Student: The target is 16S rRNA aminocarboxypropyltransferase from a Candidatus Bathyarchaeota archaeon.

Target sequence: MKLYIWHLKQCDPSKCTGLKLGRKGFASLIYSRHQIPKGSILLNPLALEVLSPIDRFQAEKGGLLVLDCSWERVEESFHVKIPALNRCLPYLVAANPTNYGKPTKLSSAEAMAAALYILGFYDAARRILSIFKWGPTFLDLNREALDSYSRAQSSVQVLEAQRLFMPERNNRYSESET

Starting minibinder: SEEKRRAAKLLVELRKENFEWQRPEAKKEYEEAKRKAEENPGDPDAQEKADAAKAYFKFVIKVLAMLKELEKELN

Computed backbone of the complex, before any changes:
Amino acid sequence: MKLYIWHLKQCDPSKCTGLKLGRKGFASLIYSRHQIPKGSILLNPLALEVLSPIDRFQAEKGGLLVLDCSWERVEESFHVKIPALNRCLPYLVAANPTNYGKPTKLSSAEAMAAALYILGFYDAARRILSIFKWGPTFLDLNREALDSYSRAQSSVQVLEAQRLFMPERNNRYSESET
Amino acid sequence: SEEKRRAAKLLVELRKENFEWQRPEAKKEYEEAKRKAEENPGDPDAQEKADAAKAYFKFVIKVLAMLKELEKELN
């Protein structure tokens, strides 16, 4: 499956996980919106639709694209209509050193790995995370959530599943008892 | 269609709940990172953390504003 990083040149180069994916040959770098593959899946935190397994065939056909920019630039980047299928990620917890344990604050590599996992490309998710010391921890922190999202049969089922993993005040954690 | 509109309403509701839940923590993290940068003016890592926490807090505020607008349009 084709993987793309849309790099906007406003992140610290030493901390841009998307640039590392590109340098290591896991993803193609894109620098302008005109280079966006038509029909690709774009991970957009402002999208109305959540990524689900039903997007797998479209992702295989058009590719998967992650925006690699600072939070300041997210609104600017997604204000203009983009010729891609926009999806947001469901609730997940970061493992990167800057934001360890924090919801939503995923690196570009974590976002791409999560999308691959939800779409059913488990080995691809592991491979791209393997180039980061903290990478395997991302899957461990989110194992139950990612497994639930990847088994969903619709975007609505992903949204229903995420309610189980959003934090509760009692610090109860979800754990499989098999 | 109606299924798509219903899914969009649910997504907006759950994302609002998530970001409203996050907002006080994001504000606290920014204020603490800002204080540490002020106490350590020669530390580029402290300043970088303060800048990132500020940007994320502003992002949370903007996302909540956008979600509230979308909720009105979907109703």

Tutor: All the structures and outcomes here are computed predictions, untested by experiment.

Student: What does Lys49Arg in the binder do?

Tutor: It is predicted to leave binding about the same. Position 49, on the binder's second helix, makes no lasting contact with the target as either lysine or arginine. The starting design stays.

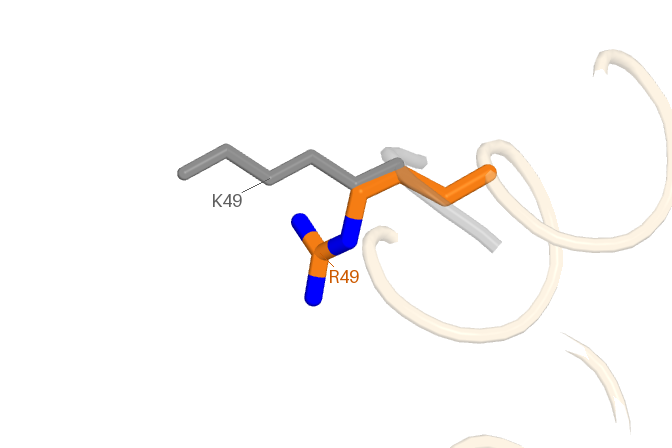
Lys49Arg, with the old side chain gray and the new one orange; target residues, blue in close-ups, are too distant to appear here. These views use one predicted model apiece and draw its polar contacts as dashes; the discussion ignores those that don't recur across predictions.

Student: What about Leu14Met, Glu29Met and Met66Leu together?

Tutor: They are predicted to weaken binding and are dropped. On the binder's first helix, Leu14 rests against the target's Leu159 and Arg163, and Glu29 forms salt bridges with the target's Lys102 and Lys105. On its second, Met66 meets the target's Leu46. Losing the charge pairing may hurt, but the variant cannot be placed reliably, so the cause is unclear.

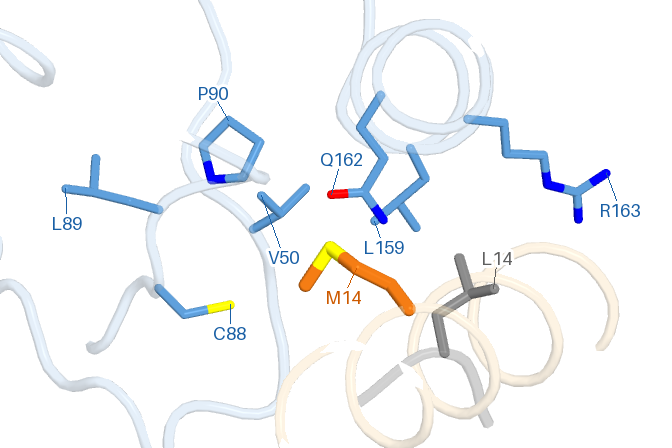
Leu14Met, with target residues including Leu159, Gln162 and Arg163.

Student: And Leu10Ile with Glu29Asp?

Tutor: Predicted binding is essentially unchanged, so neither is kept. Binder position 10 trades its contact with the target's Leu159 for a light touch on Val156. The shorter aspartate keeps the negative charge and still reaches the target's Lys102 and Lys105.

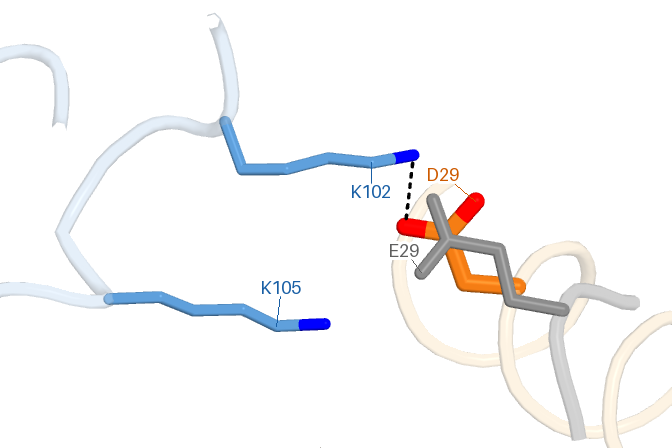
Glu29Asp beside the target's Lys102 and Lys105.

Student: How do Leu11Pro and Arg15Glu fare?

Tutor: This pair is predicted to weaken binding greatly and is discarded. The binder's Leu11 lies against the target's Leu48, Glu49, Val50 and Leu159, while its Arg15 hydrogen-bonds to the target backbone at Pro45 and Ala47. No dependable complex emerges, but proline tends to disrupt helices, and glutamate cannot donate hydrogen bonds as arginine does, so either could be responsible.

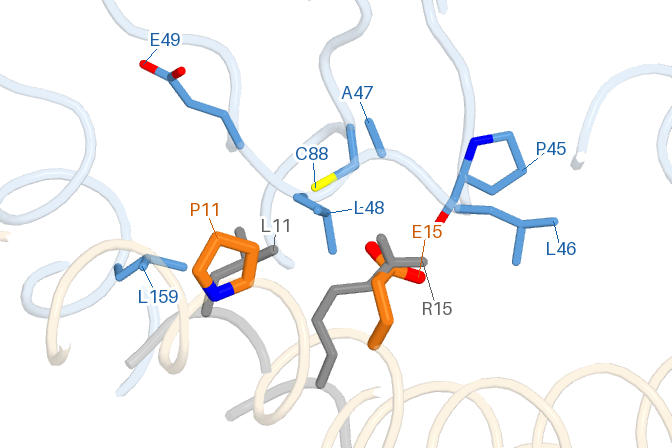
Leu11Pro and Arg15Glu, with target residues including Pro45, Ala47, Leu48 and Leu159.

Student: What happens with Asn18Lys, Ala55Gln and Tyr56Leu?

Tutor: Binding is predicted to weaken, so the starting design stands. There, the binder's Asn18 grazes the target's Tyr91, Thr104 and Met166, its Ala55 meets the target's Glu72, and its Tyr56 lies against the target's Trp71 and Lys105. The variant's placement is uncertain; it may miss the aromatic ring or lack room for the longer side chains.

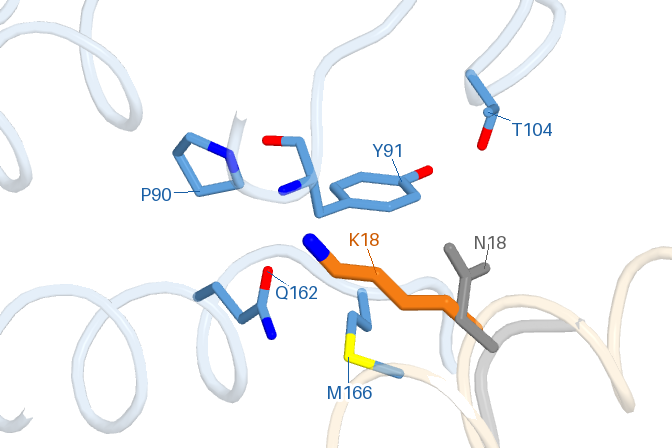
Asn18Lys, overlaid on the earlier design's pose, near the target's Tyr91, Thr104 and Met166.

Student: What about Leu11Ala and Trp21Tyr?

Tutor: Together they are predicted to strengthen binding, and both enter the best design so far. On the binder's first helix, Tyr21 contacts the target's Met166 as well as Pro167, which tryptophan already reached. The binder's Ala11 gives up leucine's broad contact and only brushes the target's Leu159. Neighbours adjust too: the binder's Leu10 moves from the target's Leu159 to Val156, and its Arg15 settles against that leucine. A large side chain at 11 thus seems dispensable, though neither replacement can be credited alone.

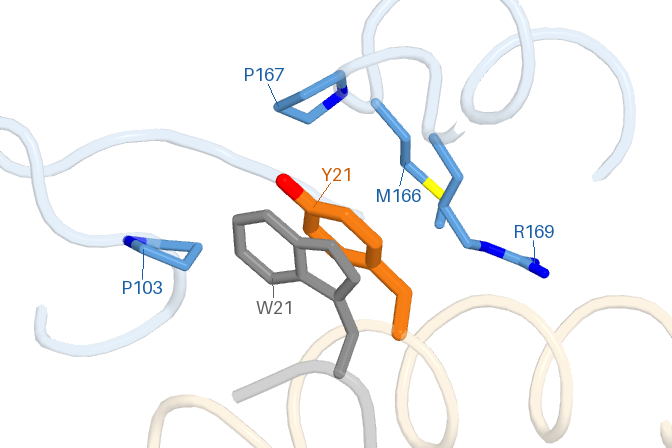
Trp21Tyr with the target's Pro103, Met166, Pro167 and Arg169.

Student: From there, what do Leu14Val and Phe59His do?

Tutor: They are predicted to weaken binding sharply, and neither is kept. The binder's Leu14 sits against the target's Leu159, Glu160 and Arg163, and its Phe59 covers the target's Pro45, Leu46 and Trp71. The new contacts are unresolved, but valine is shorter and less suited to helices, and histidine is probably too polar for that hydrophobic patch.

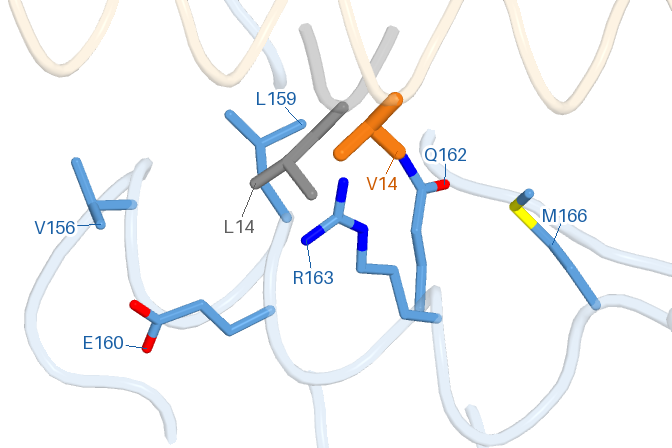
Leu14Val, with target residues including Leu159, Glu160 and Arg163.

Student: And Arg15Gln with Gln22Ala?

Tutor: Much weaker binding is predicted, so both are set aside. In the best design so far, Arg15 hydrogen-bonds to the target backbone at Ala47 and Leu48, while the binder's Gln22 touches the target's Pro103 and hydrogen-bonds to Thor104. Shortening both side chains plausibly removes these anchors, although there is no trustworthy structure to show it.

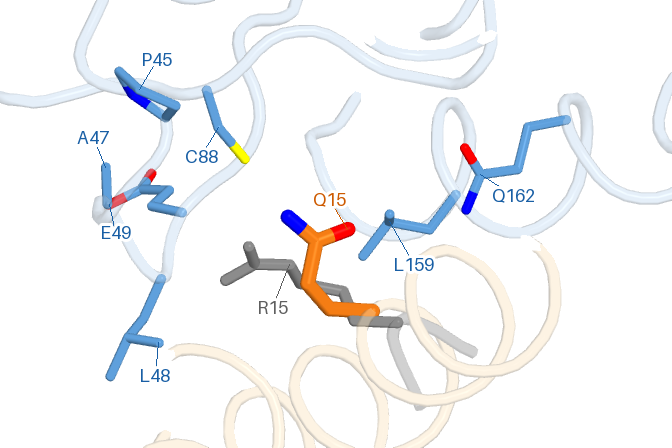
Arg15Gln, with target residues including Ala47, Leu48 and Leu159.

Student: How about Ala11Val and Arg15Phe?

Tutor: This trial is also predicted to weaken binding greatly and is not carried forward. The binder finds no clear placement. Its Val11 adds bulk near the target's Leu159, and its Phe15 side chain cannot hydrogen-bond to the target backbone. Arg15 looks important, though each replacement of it comes with another change.

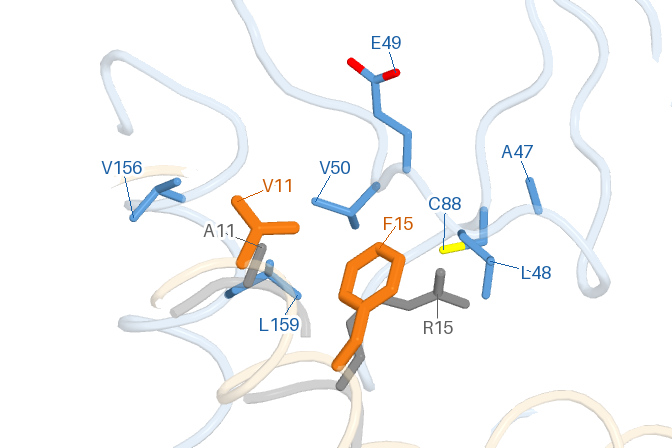
Arg15Phe and Ala11Val, with target residues including Ala47, Leu48 and Leu159.

Student: What comes of Leu14Met with Tyr56His?

Tutor: Predicted binding weakens steeply, and the pair is dropped. The binder's Tyr56 lies against the target's Trp71, Thor104 and Lys105 and hydrogen-bonds to that threonine. Histidine offers a smaller, more polar ring, and flexible methionine may fit less snugly by the target's Leu159. Both are inferences, since the variant's arrangement is uncertain.

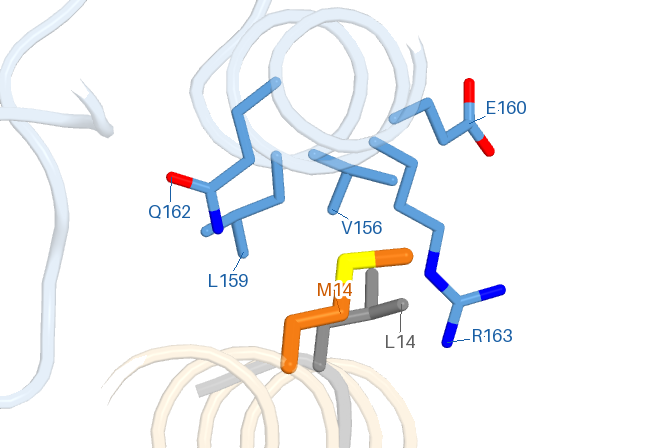
Leu14Met, with target residues including Val156, Leu159, Glu160 and Arg163.

Student: And Leu14Trp, Asn18Leu and Phe59Met?

Tutor: These are predicted to weaken binding, so none stays. The binder shifts, and its Leu18 reaches the target's Tyr91 and Thor104 in addition to Met166. However, its Trp14 retains only the target's Arg163, its Met59 retains only the target's Trp71, and its Gln22 loses the hydrogen bond to the target's Thor104. The added contact apparently fails to repay those losses.

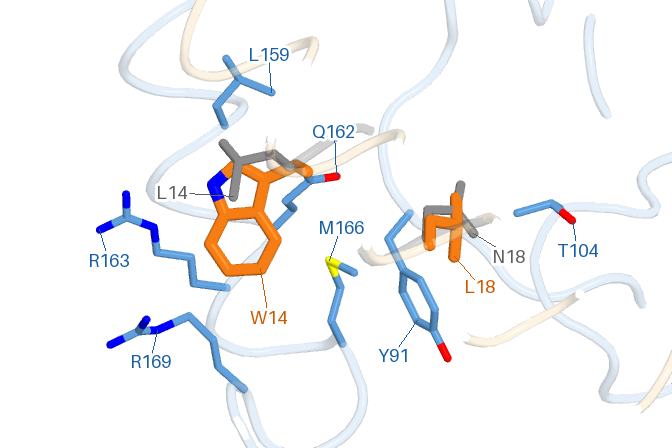
Leu14Trp and Asn18Leu, with the old binder overlaid on the new pose, near the target's Tyr91, Thr104, Arg163 and Met166.

Student: What do Leu10Met, Glu17Leu and Tyr56Ala give?

Tutor: They are predicted to weaken binding severely and are rejected. The binder's Leu10 touches the target's Val156, and its Glu17 forms a salt bridge with the target's Arg163. The new contacts cannot be read reliably, but leucine cannot preserve that bridge, and alanine leaves no ring to cover the target's Trp71.

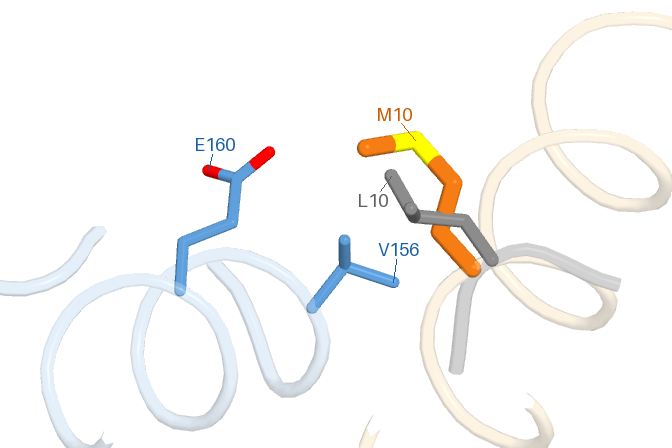
Leu10Met, overlaid on the earlier design's pose, with the target's Val156 and Glu160.

Student: What about Gln22Ala and Asp51Ala?

Tutor: Binding is predicted to become far weaker, so the best design so far is unchanged. The binder's Ala22 loses the contact with the target's Pro103 and the hydrogen bond to Thor104, which it now only skims. Its Ala51 grazes the target's Glu72, where aspartate had no stable contact, and binder positions 10, 14 and 56 lose some packing. Removing the glutamine is the likelier cause, but it is not isolated.

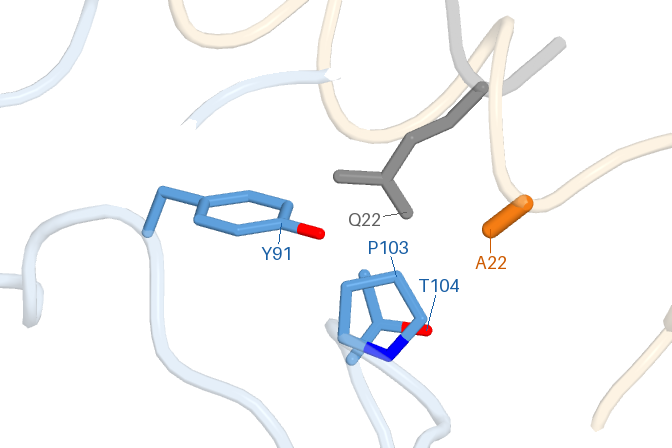
Gln22Ala with the target's Tyr91, Pro103 and Thor104.

Student: And Tyr56Phe alone?

Tutor: It is predicted to strengthen binding and joins the best design so far. The ring still lies against the target's Trp71, Thor104 and Lys105, while the hydrogen bond to Thor104 disappears. Perhaps the ring does the useful work, and the hydroxyl's bond does not repay the cost of taking it out of water.

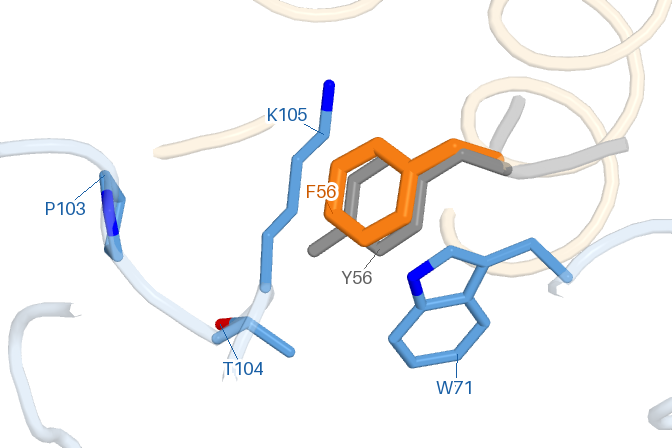
Tyr56Phe with the target's Trp71, Pro103, Thor104 and Lys105.

Student: How do Leu10Asn and Phe56Gln compare with that?

Tutor: They are predicted to weaken binding greatly, and both are discarded. Polar amides replace the binder's leucine beside the target's Val156 and Glu160, and its ring beside the target's Trp71. Lost hydrophobic contact is a reasonable guess, though the modelled complex is too uncertain to confirm it.

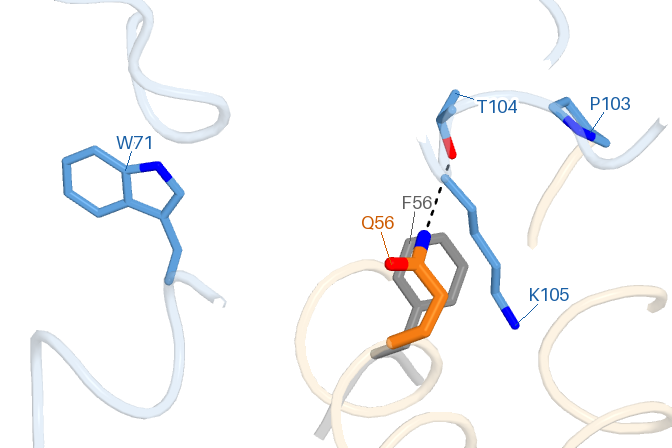
Phe56Gln with the target's Trp71, Pro103, Thor104 and Lys105.

Student: What happens with Leu10Arg, Glu48Asp and Ala55Gly?

Tutor: Stronger binding is predicted, and all three are carried forward. The binder's Arg10 keeps contact with the target's Val156 and adds a salt bridge to Glu160, despite the target's positive Arg163 nearby. Binder position 48 has no lasting contact before or after, and its Gly55 only brushes the target's Trp71 and Glu72, where alanine sat more closely. The salt bridge is an appealing explanation, but this trial cannot separate the three.

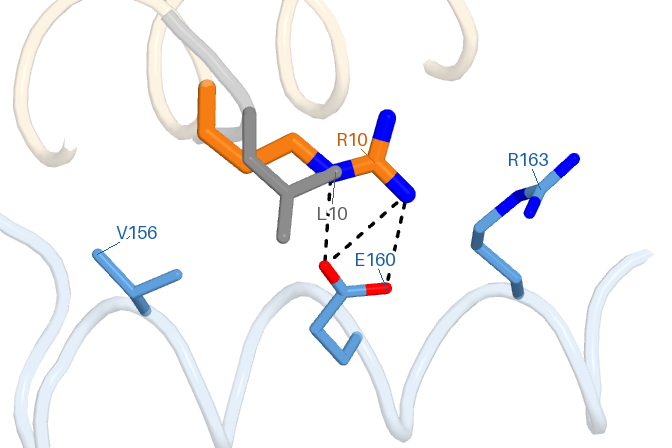
Leu10Arg with the target's Val156, Glu160 and Arg163.

Student: And Phe56Lys, Phe59Leu and Leu70Ile?

Tutor: That combination is predicted to weaken binding drastically and is dropped. It removes both binder rings around the target's Trp71 and leaves no well-defined complex. The binder's Leu70 only grazes the target's Leu48, so the rings probably matter more.

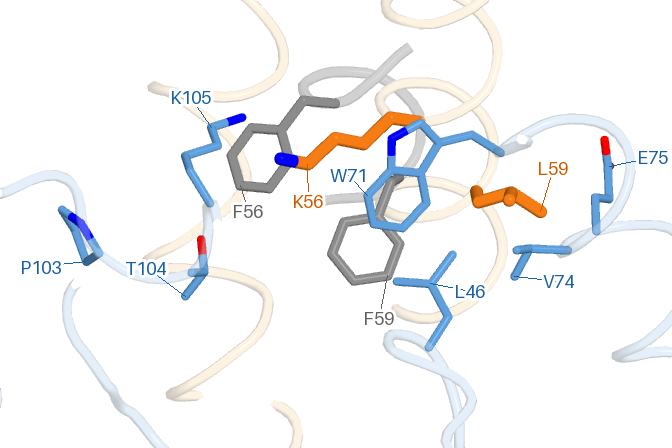
Phe59Leu and Phe56Lys, with target residues including Leu46, Trp71, Thor104 and Lys105.

Student: What about Phe19Tyr, Glu20Asn and Glu29Asp?

Tutor: They are predicted to leave binding much as it is, and none is adopted. The binder's Tyr19 gains a faint touch on the target's Pro45, position 20 stays uninvolved, and its Tyr21 picks up the target's Tyr91. Its Asp29 keeps the salt bridge to the target's Lys102 but loses Lys105, suggesting some tolerance here.

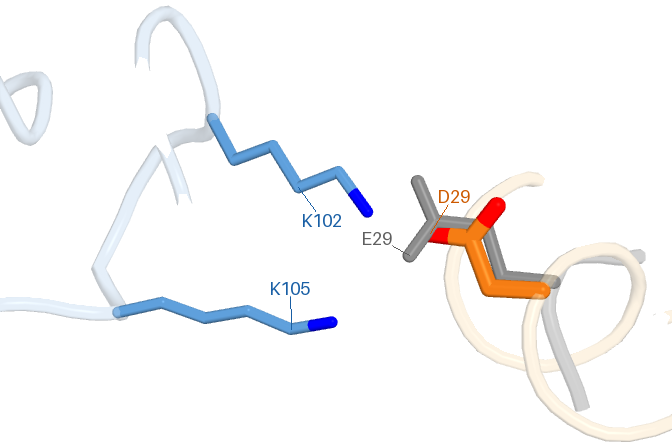
Glu29Asp with the target's Lys102 and Lys105.

Student: Which design is best overall?

Tutor: The one carrying Leu10Arg, Leu11Ala, Trp21Tyr, Glu48Asp, Ala55Gly and Tyr56Phe. It is predicted to bind far more strongly than the start, with a confidently modelled interface.

Final sequence: SEEKRRAAKRAVELRKENFEYQRPEAKKEYEEAKRKAEENPGDPDAQDKADAAKGFFKFVIKVLAMLKELEKELN

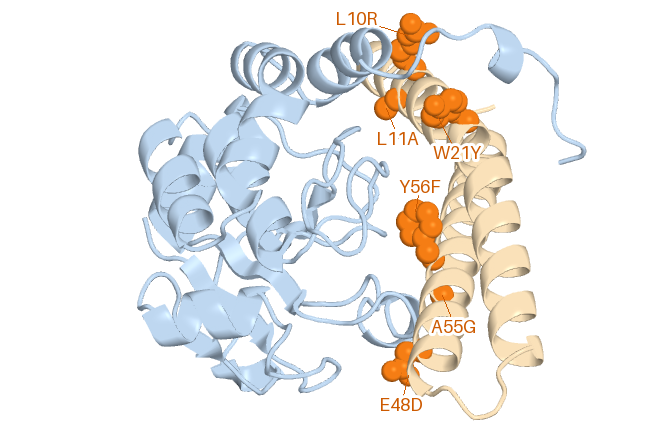
The final complex, with the target pale blue, the binder pale orange and side chains that differ from the start as orange spheres.

Student: So what does this target want from a binder?

Tutor: On the binder's first helix, the predictions favor leucine at 14 against the target's Leu159, arginine at 15 bonding to the target backbone, and glutamine at 22 bonding to the target's Thor104. Tyrosine at 21, by the target's Met166 and Pro167, does well together with alanine at 11. Complementary charges surround these: arginine at 10 for the target's Glu160, glutamate at 17 for its Arg163, and either acidic residue at 29 for its Lys102 and Lys105.

On the second helix, they favor phenylalanines at 56 and 59 around the target's Trp71, supported by the binder's Met66 on the target's Leu46 and its unaltered Lys62 paired with the target's Glu75. They disfavor polar or nonaromatic replacements for those rings, proline in the first helix, and giving up the binder's Leu14, Arg15 or Gln22. Most of this is inferred from combined replacements; only Tyr56Phe shows a predicted gain on its own.